# Shaping a minibinder against a Streptomyces DUF4258 protein

The target was a DUF4258 domain-containing protein from Streptomyces, possibly a single domain of it, with this sequence: MSEWRFLRTPHTIDQIAGLPVEARLPALELIDALETDPYAITAPYGEDDGLTRAASFSDWGTMVILCNPITKRITLLAVVWTG

The starting binder was a helical miniprotein of 94 residues: DNKIMEEYAKHMSPKNAEIYKKKFPEMVKEVLKILKKNGIKKVENASEKDLEKIKKELKKLAKKLGMSPSMVLAISDFDDEQLKKILEEIKKSQ

Predicted structure:
Amino acid sequence: MSEWRFLRTPHTIDQIAGLPVEARLPALELIDALETDPYAITAPYGEDDGLTRAASFSDWGTMVILCNPITKRITLLAVVWTG
Amino acid sequence: DNKIMEEYAKHMSPKNAEIYKKKFPEMVKEVLKILKKNGIKKVENASEKDLEKIKKELKKLAKKLGMSPSMVLAISDFDDEQLKKILEEIKKSQ
């Protein structure tokens, strides 16, 4: 079975490392959960193009991701922390 | 019919899926022109250099056809083997 893989690019690493300490574990937990089925725990973001999705990892934290259903790869597009 | 088309379309809103599906025949024609332009008769024989050129042309085509930035970016996600499978599937759809 192919499972989804969240890509750990330098961009991804830098974005997670830039979060406050209290935000990092929740963000990592969302990343793990996304690898089961990102479409099950995200909502459309922007144009609803079937690829751009968003999910909250905290009351103050949101990820925007690219889901490629052909490759089963997830790319972090942005992470926002407002806490 | 086309597995690639169906897989992407099923995750879109119904409105966007309809638009995408209506553009698919034009996309198929343009992809076939790209293959011919690059001298590719059998996709399985395409070199790594050929596939790199094709990937760049596919991104330009996607932009020209008005596909979303995420769809254009997703083209970069394919490795050589995946790209060959996608191109072969498109050829089968005529």

The site on the target comprised an acidic loop (Glu47, Asp48 and Asp49, followed by Gly50 and Leu51), a strand surface (Thr52, Leu66, Asn68, Arg73, Thr75 and Leu77) and a turn (Pro69, Ile70 and Thr71). Thr9, Pro10, His11 and Tyr39 completed it. The binder met this site mainly with its first and fourth helices and neighboring loops.

All structures and binding outcomes here were computed, and none was measured. Each trial applied a set of swaps to the best design so far, called the incumbent.

## The acidic loop and the surroundings of target Asn68

Trial 1 combined N16Q and D77L. Binder Asn16 had hydrogen-bonded to the backbone of target Glu47 and Asp48, while binder Asp77 had bonded to target Asn68, Thr71 and, through its own backbone, Arg73. The variant underperformed in silico. It could not be placed reliably on the target, so its contacts were unknown. Leucine cannot make aspartate's side-chain hydrogen bonds, a plausible cost, although the longer glutamine may also have mattered.

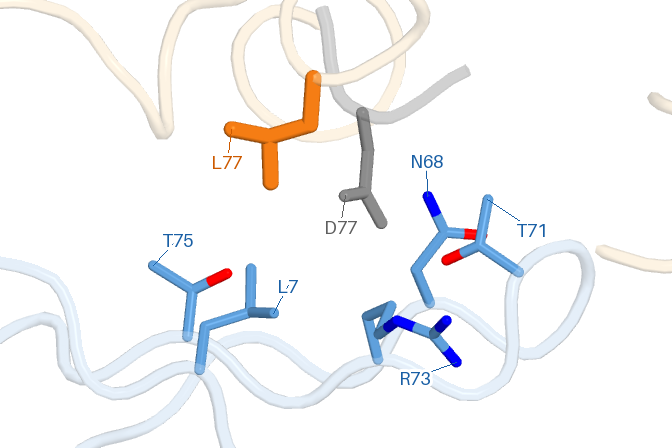
The D77L swap, with the old side chain in gray, the new one in orange, and target Leu7, Asn68, Thr71, Arg73 and Thr75 in blue. These views use one predicted model apiece and draw its polar contacts as dashes; the text goes by what most predictions agree on, which may be fewer bonds.

Trial 2 made E7Y and S68K. Binder Glu7 had rested against target Pro69 and Ile70, and binder Ser68 had hydrogen-bonded to target Asp49. Predicted binding was greatly reduced, and no dependable bound arrangement emerged. Lysine might seem a natural partner for aspartate, but it may have been too long for a place where serine bonded at close range.

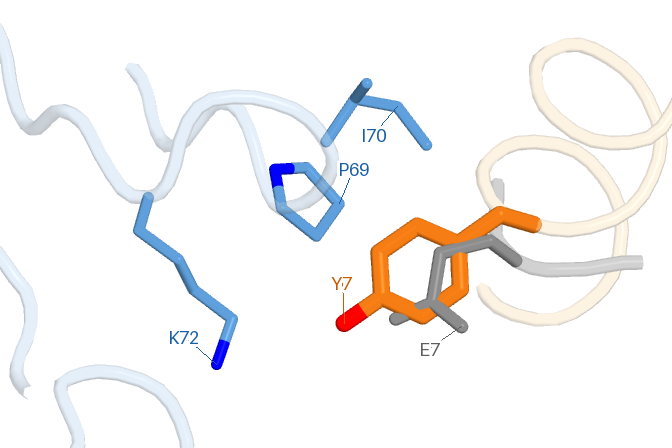
The E7Y swap beside target Pro69, Ile70 and Lys72.

Trial 3 replaced two serines through S68Y and S70R. Binder Ser68 had bonded to target Asp49, while binder Ser70 had bonded to target Thr52 and touched Leu51 and Leu66. The pair was predicted to impair binding. The binder's position was left uncertain, but two bulky side chains probably crowded a closely fitting patch.

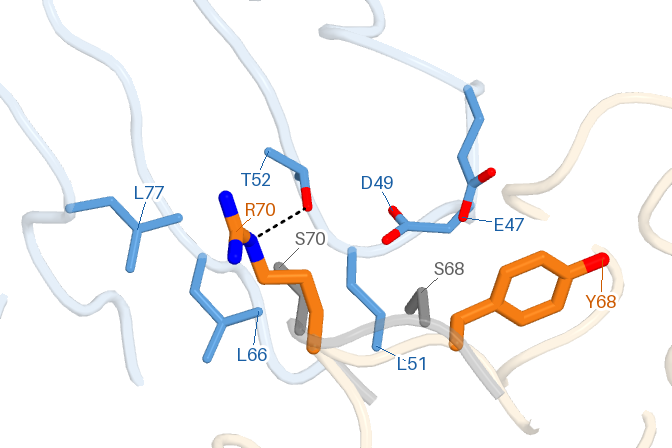
S70R and S68Y with target Glu47, Asp49, Leu51, Thr52, Leu66 and Leu77.

Trial 4 introduced E7L, A74L and D77T. Binder Glu7 had lain against the target's turn, the backbone of binder Ala74 had bonded to target Asn68, and binder Asp77 had engaged target Asn68, Thr71 and Arg73. The modelled interaction got much weaker, with no trustworthy complex to inspect. A leucine at position 74 could have pushed the backbone away from its partner, and threonine lacked aspartate's charge.

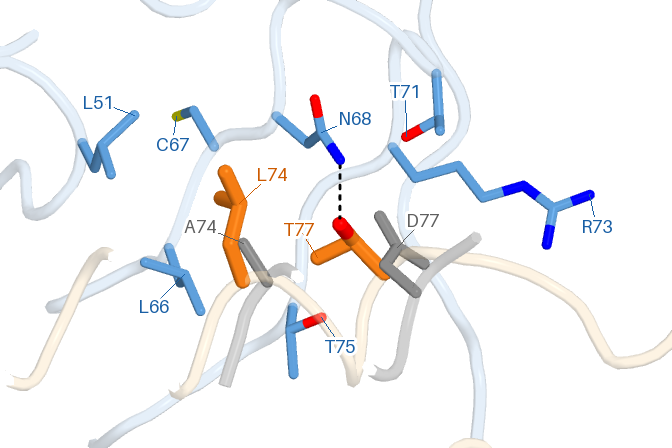
D77T and A74L among target Leu51, Leu66, Asn68, Thr71 and Arg73.

Trial 5 paired M12T with D77N. Binder Met12 had touched target Asp49, and binder Asp77 had held its hydrogen bonds around target Asn68. These swaps were expected to hurt badly, and the new contacts could not be established. Asparagine keeps aspartate's shape without its charge, which hinted that an acid mattered near target Arg73, though losing the methionine could also explain the result.

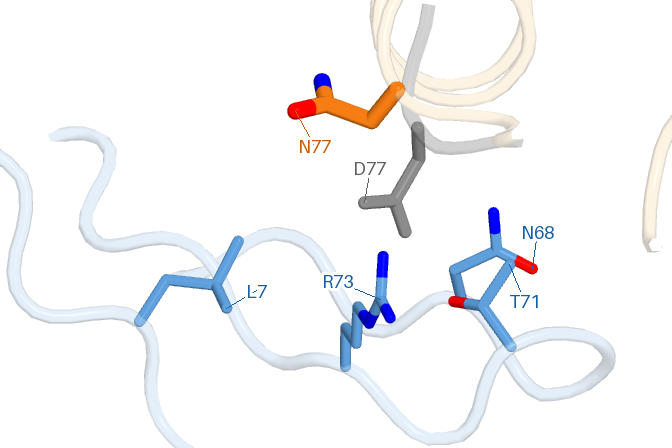
D77N, laid onto the earlier design's pose, with target Leu7, Asn68, Thr71 and Arg73.

Trial 6 made N16M and D80I. Binder Asn16 had bonded to the backbone of the target's acidic loop, whereas binder Asp80 had no lasting target contact. The variant outperformed the starting design in silico and became the incumbent.

Binder Met16 and Met71 now lay against target Asp49, binder Glu44 formed a salt bridge with target Arg73, and Ile80 stayed off the interface. Packing was lost between binder Glu7, Ser70 and Asp77 and target Pro69, Leu66 and Arg73, respectively. The new contacts may have outweighed these losses, but neither swap could be credited alone.

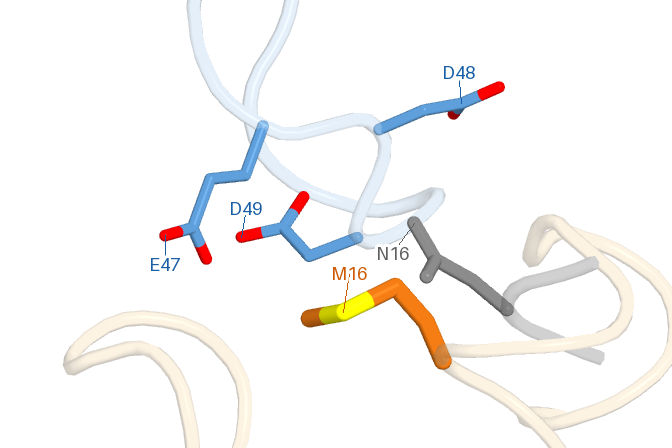
The N16M swap beside target Glu47, Asp48 and Asp49.

## Around target Leu51 and Thr52

Trial 7 tested Y8K and S70A. Binder Tyr8 had nestled against target Leu51, Asn68, Pro69 and Ile70 and hydrogen-bonded to Asn68, while binder Ser70 had bonded to target Thr52. Predicted binding fell sharply, and the binder found no reliable placement. Removing an aromatic ring and both hydroxyl groups probably cost packing and hydrogen bonding together.

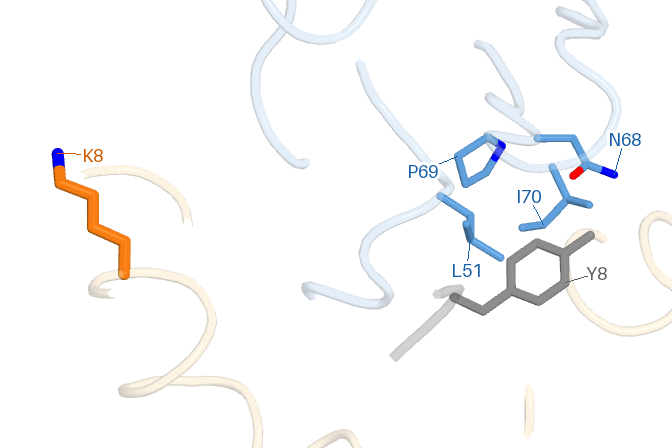
Y8K, laid onto the earlier design's pose, with target Leu51, Asn68, Pro69 and Ile70.

Trial 8 made M5V and I80G, at binder positions that had no persistent contact with the target. Predicted binding was essentially unchanged, and the incumbent stayed. Neither new residue engaged the target, although binder Lys42 came near the like-charged target Arg73. The result suggested that isoleucine itself was not essential at position 80.

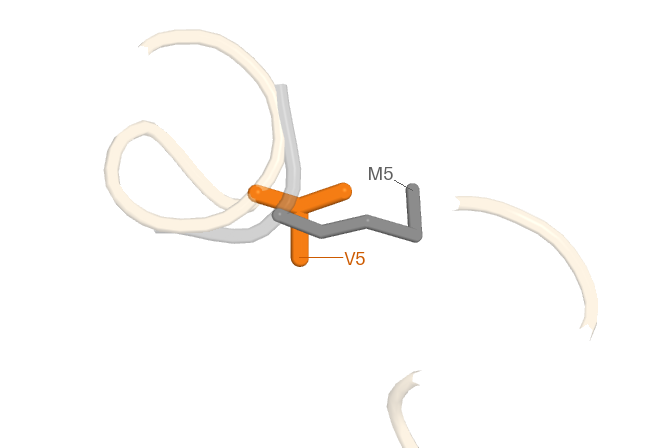
The M5V swap, with no target residue close enough to be drawn.

Trial 9 combined M16R and S70M. Binder Met16 had touched target Asp49, and binder Ser70 had bonded to target Thr52. The variant underperformed by a wide margin in silico. Arg16 still touched target Asp49 and bonded to the backbone of Asp48. Met70 reached target Leu66 and Leu77 without the Thr52 bond, and binder Met71 left target Asp49. Added hydrophobic contact apparently did not make up for what was lost.

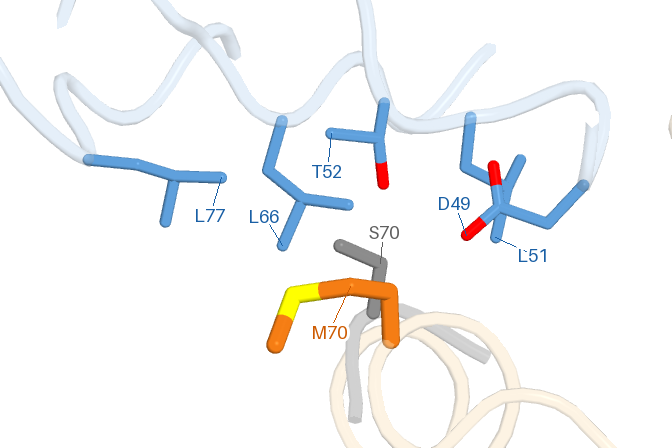
S70M among target Asp49, Leu51, Thr52, Leu66 and Leu77.

Trial 10 joined Y8A to the reversion M16N. Binder Tyr8 had spanned target Leu51, Asn68 and the turn, and binder Met16 had lain on target Asp49. The modelled interaction became far weaker. Ala8 reached only target Ile70, and Asn16 bonded to the backbone of target Asp48. Binder Met12 and Ser70 gained contact with target Leu51, while binder Glu7 lost target Ile70. The missing ring and its hydrogen bond offered a likely explanation, though the reversion may have contributed.

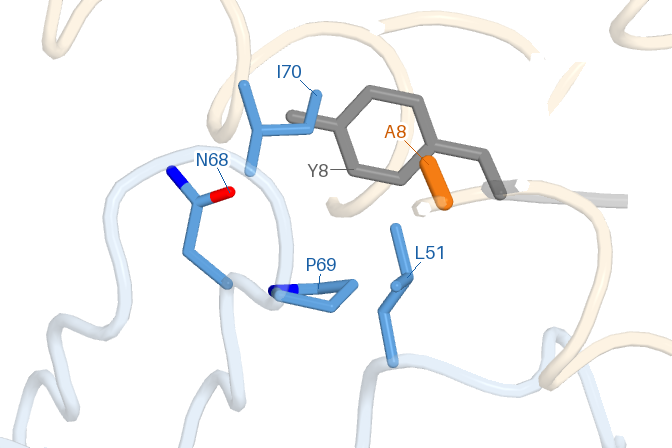
Y8A beside target Leu51, Asn68, Pro69 and Ile70.

## The strand surface and the binder's fourth helix

Trial 11 introduced E44P, D77E and K91E. Binder Glu44 had formed the salt bridge with target Arg73, binder Asp77 had bonded to target Asn68 and Thr71, and binder Lys91 had no regular target partner. The set was predicted to improve binding, and all three swaps were carried forward.

Pro44 only grazed target Arg73, and Glu91 remained outside the interface. Glu77 kept the bonds to target Asn68 and Thr71 and now lay against Asn68 and Arg73. The longer acid may have fitted this polar patch better, while proline may have stiffened its loop, but their effects were not separated.

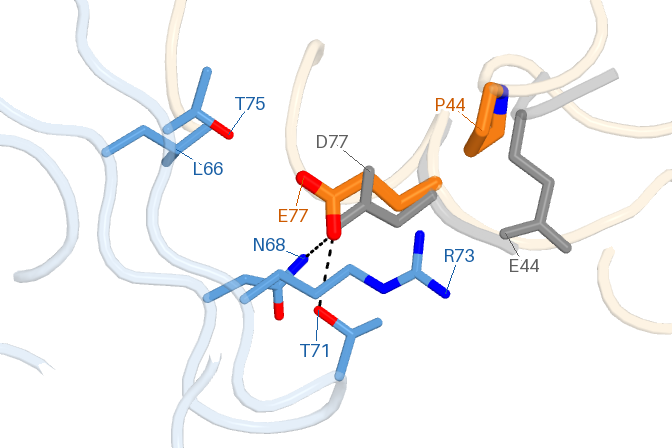
D77E and E44P with target Leu66, Asn68, Thr71, Arg73 and Thr75.

Trial 12 made M16H, S70Y and A74S. In the incumbent, binder Met16 had lain along target Glu47, Asp48 and Asp49. Binder Ser70 had touched target Leu51 and bonded to Thr52, and the backbone of binder Ala74 had bonded to target Asn68. The swaps were expected to hurt severely, and they left no credible bound structure. Tyrosine may have been too large for the serine's place, although either accompanying swap could have added to the damage.

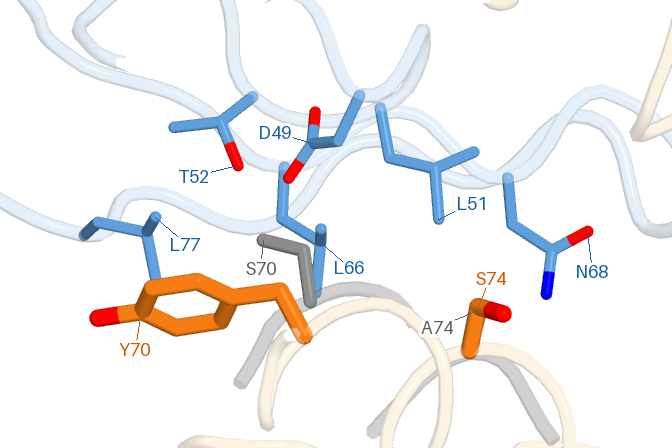
S70Y and A74S with target Asp49, Leu51, Thr52, Leu66, Asn68 and Leu77.

Trial 13 paired Y20F with M67L. Neither binder Tyr20 nor Met67 had made sustained contact with the target. The modelled interaction got stronger, and the variant became the incumbent. The new residues also stayed off the target. Elsewhere, binder Met71 gained contact with target Leu51, and binder Ser13 lost a hydrogen bond to the backbone of target Asp48. These contacts did not explain the gain, which might have arisen from packing within the binder.

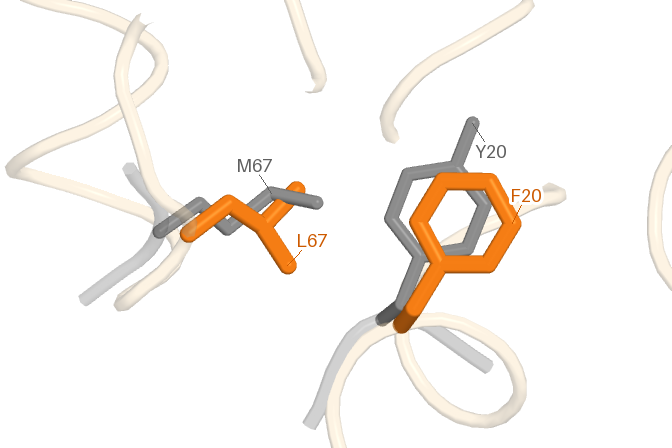
Y20F and M67L, with no target residue near enough to be drawn.

Trial 14 combined I4V, A74L and E77R. Binder Ile4 had just brushed target Ile70, and binder Ala74 had made its backbone bond to target Asn68. Binder Glu77 had bonded to target Asn68 and Thr71 while resting against Arg73. Predicted binding was much reduced, and the complex was too uncertain to interpret. Repulsion between the new arginine and target Arg73 was a plausible cause, as was crowding by leucine.

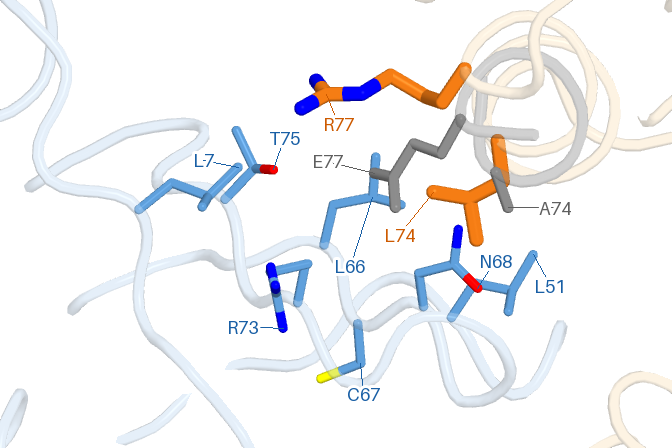
A74L and E77R among target Leu51, Leu66, Asn68, Arg73 and Thr75.

Trial 15 tested K15D and S70F. Binder Lys15 had no stable target contact, while binder Ser70 had bonded to target Thr52. The variant strongly underperformed in silico. Asp15 found no target partner, and Phe70 traded the hydrogen bond for contact with target Leu66 and Leu77. Binder Met16 lost target Asp49, and binder Glu77 lost target Arg73. As in trial 9, bulk at position 70 may have disturbed other parts of the interface.

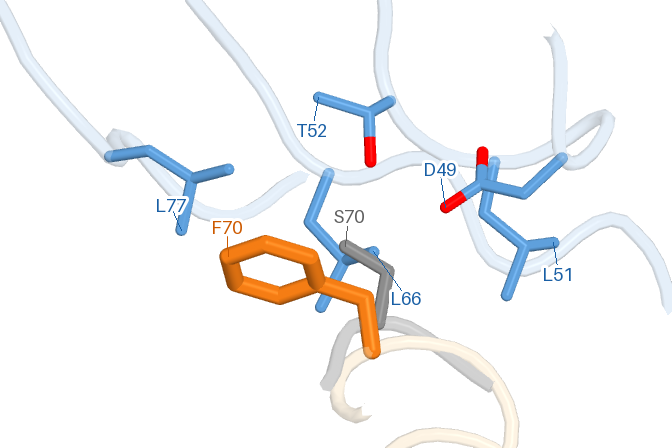
S70F among target Asp49, Leu51, Thr52, Leu66 and Leu77.

Trial 16 made P44S and F78R. Binder Pro44 had rested on target Arg73, and binder Phe78 on target Ile70 and Thr71. The pair was predicted to impair binding greatly. Ser44 no longer held contact with the target, Arg78 only skimmed the turn, and binder Glu77 lost its packing against target Asn68 and Arg73. The proline, the phenylalanine or both may have helped to seat that glutamate.

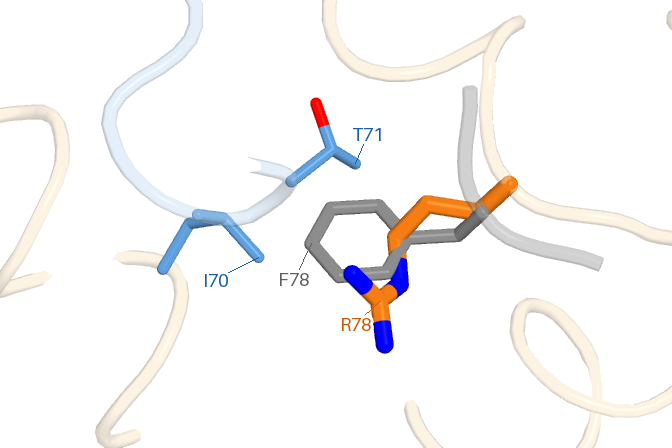
F78R beside target Ile70 and Thr71.

## The whole interface

The best design came from trial 13 and carried N16M, Y20F, E44P, M67L, D77E, D80I and K91E. It far outperformed the start in silico, and its interface was predicted with confidence.

Its sequence was: DNKIMEEYAKHMSPKMAEIFKKKFPEMVKEVLKILKKNGIKKVPNASEKDLEKIKKELKKLAKKLGLSPSMVLAISEFDIEQLKKILEEIEKSQ

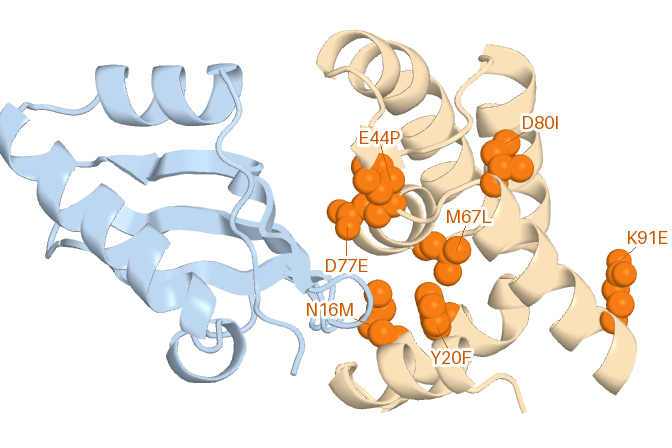
The whole final complex, with the target in pale blue, the binder in pale orange and the side chains that differ from the start as orange spheres.

Because every trial changed several residues, the preferences of single positions remained inferences. Around target Asn68 and the turn, the predictions favored a tyrosine at binder position 8, which both packed and hydrogen-bonded, and a small alanine at 74, whose backbone bonded to Asn68. They also favored an acid at 77, glutamate in the best design, near target Thr71 and Arg73, and a phenylalanine at 78 against target Ile70. Binder Glu7, His11 and Pro44 supplied further packing.

Along the target's acidic loop, the favored design laid methionines 12, 16 and 71 against Asp49, with a backbone bond from binder Ser13 to target Asp48. It kept small hydroxyl-bearing serines at binder positions 68 and 70, bonded to target Asp49 and Thr52, respectively.

The predictions disfavored variants that put bulk at binder position 68, 70 or 74, removed the ring at 8 or 78, or placed a neutral or positive residue at 77. Every variant that replaced binder Ser70 underperformed in silico, even when it gained hydrophobic contacts, so the models appeared to prefer a short, hydrogen-bonding side chain there.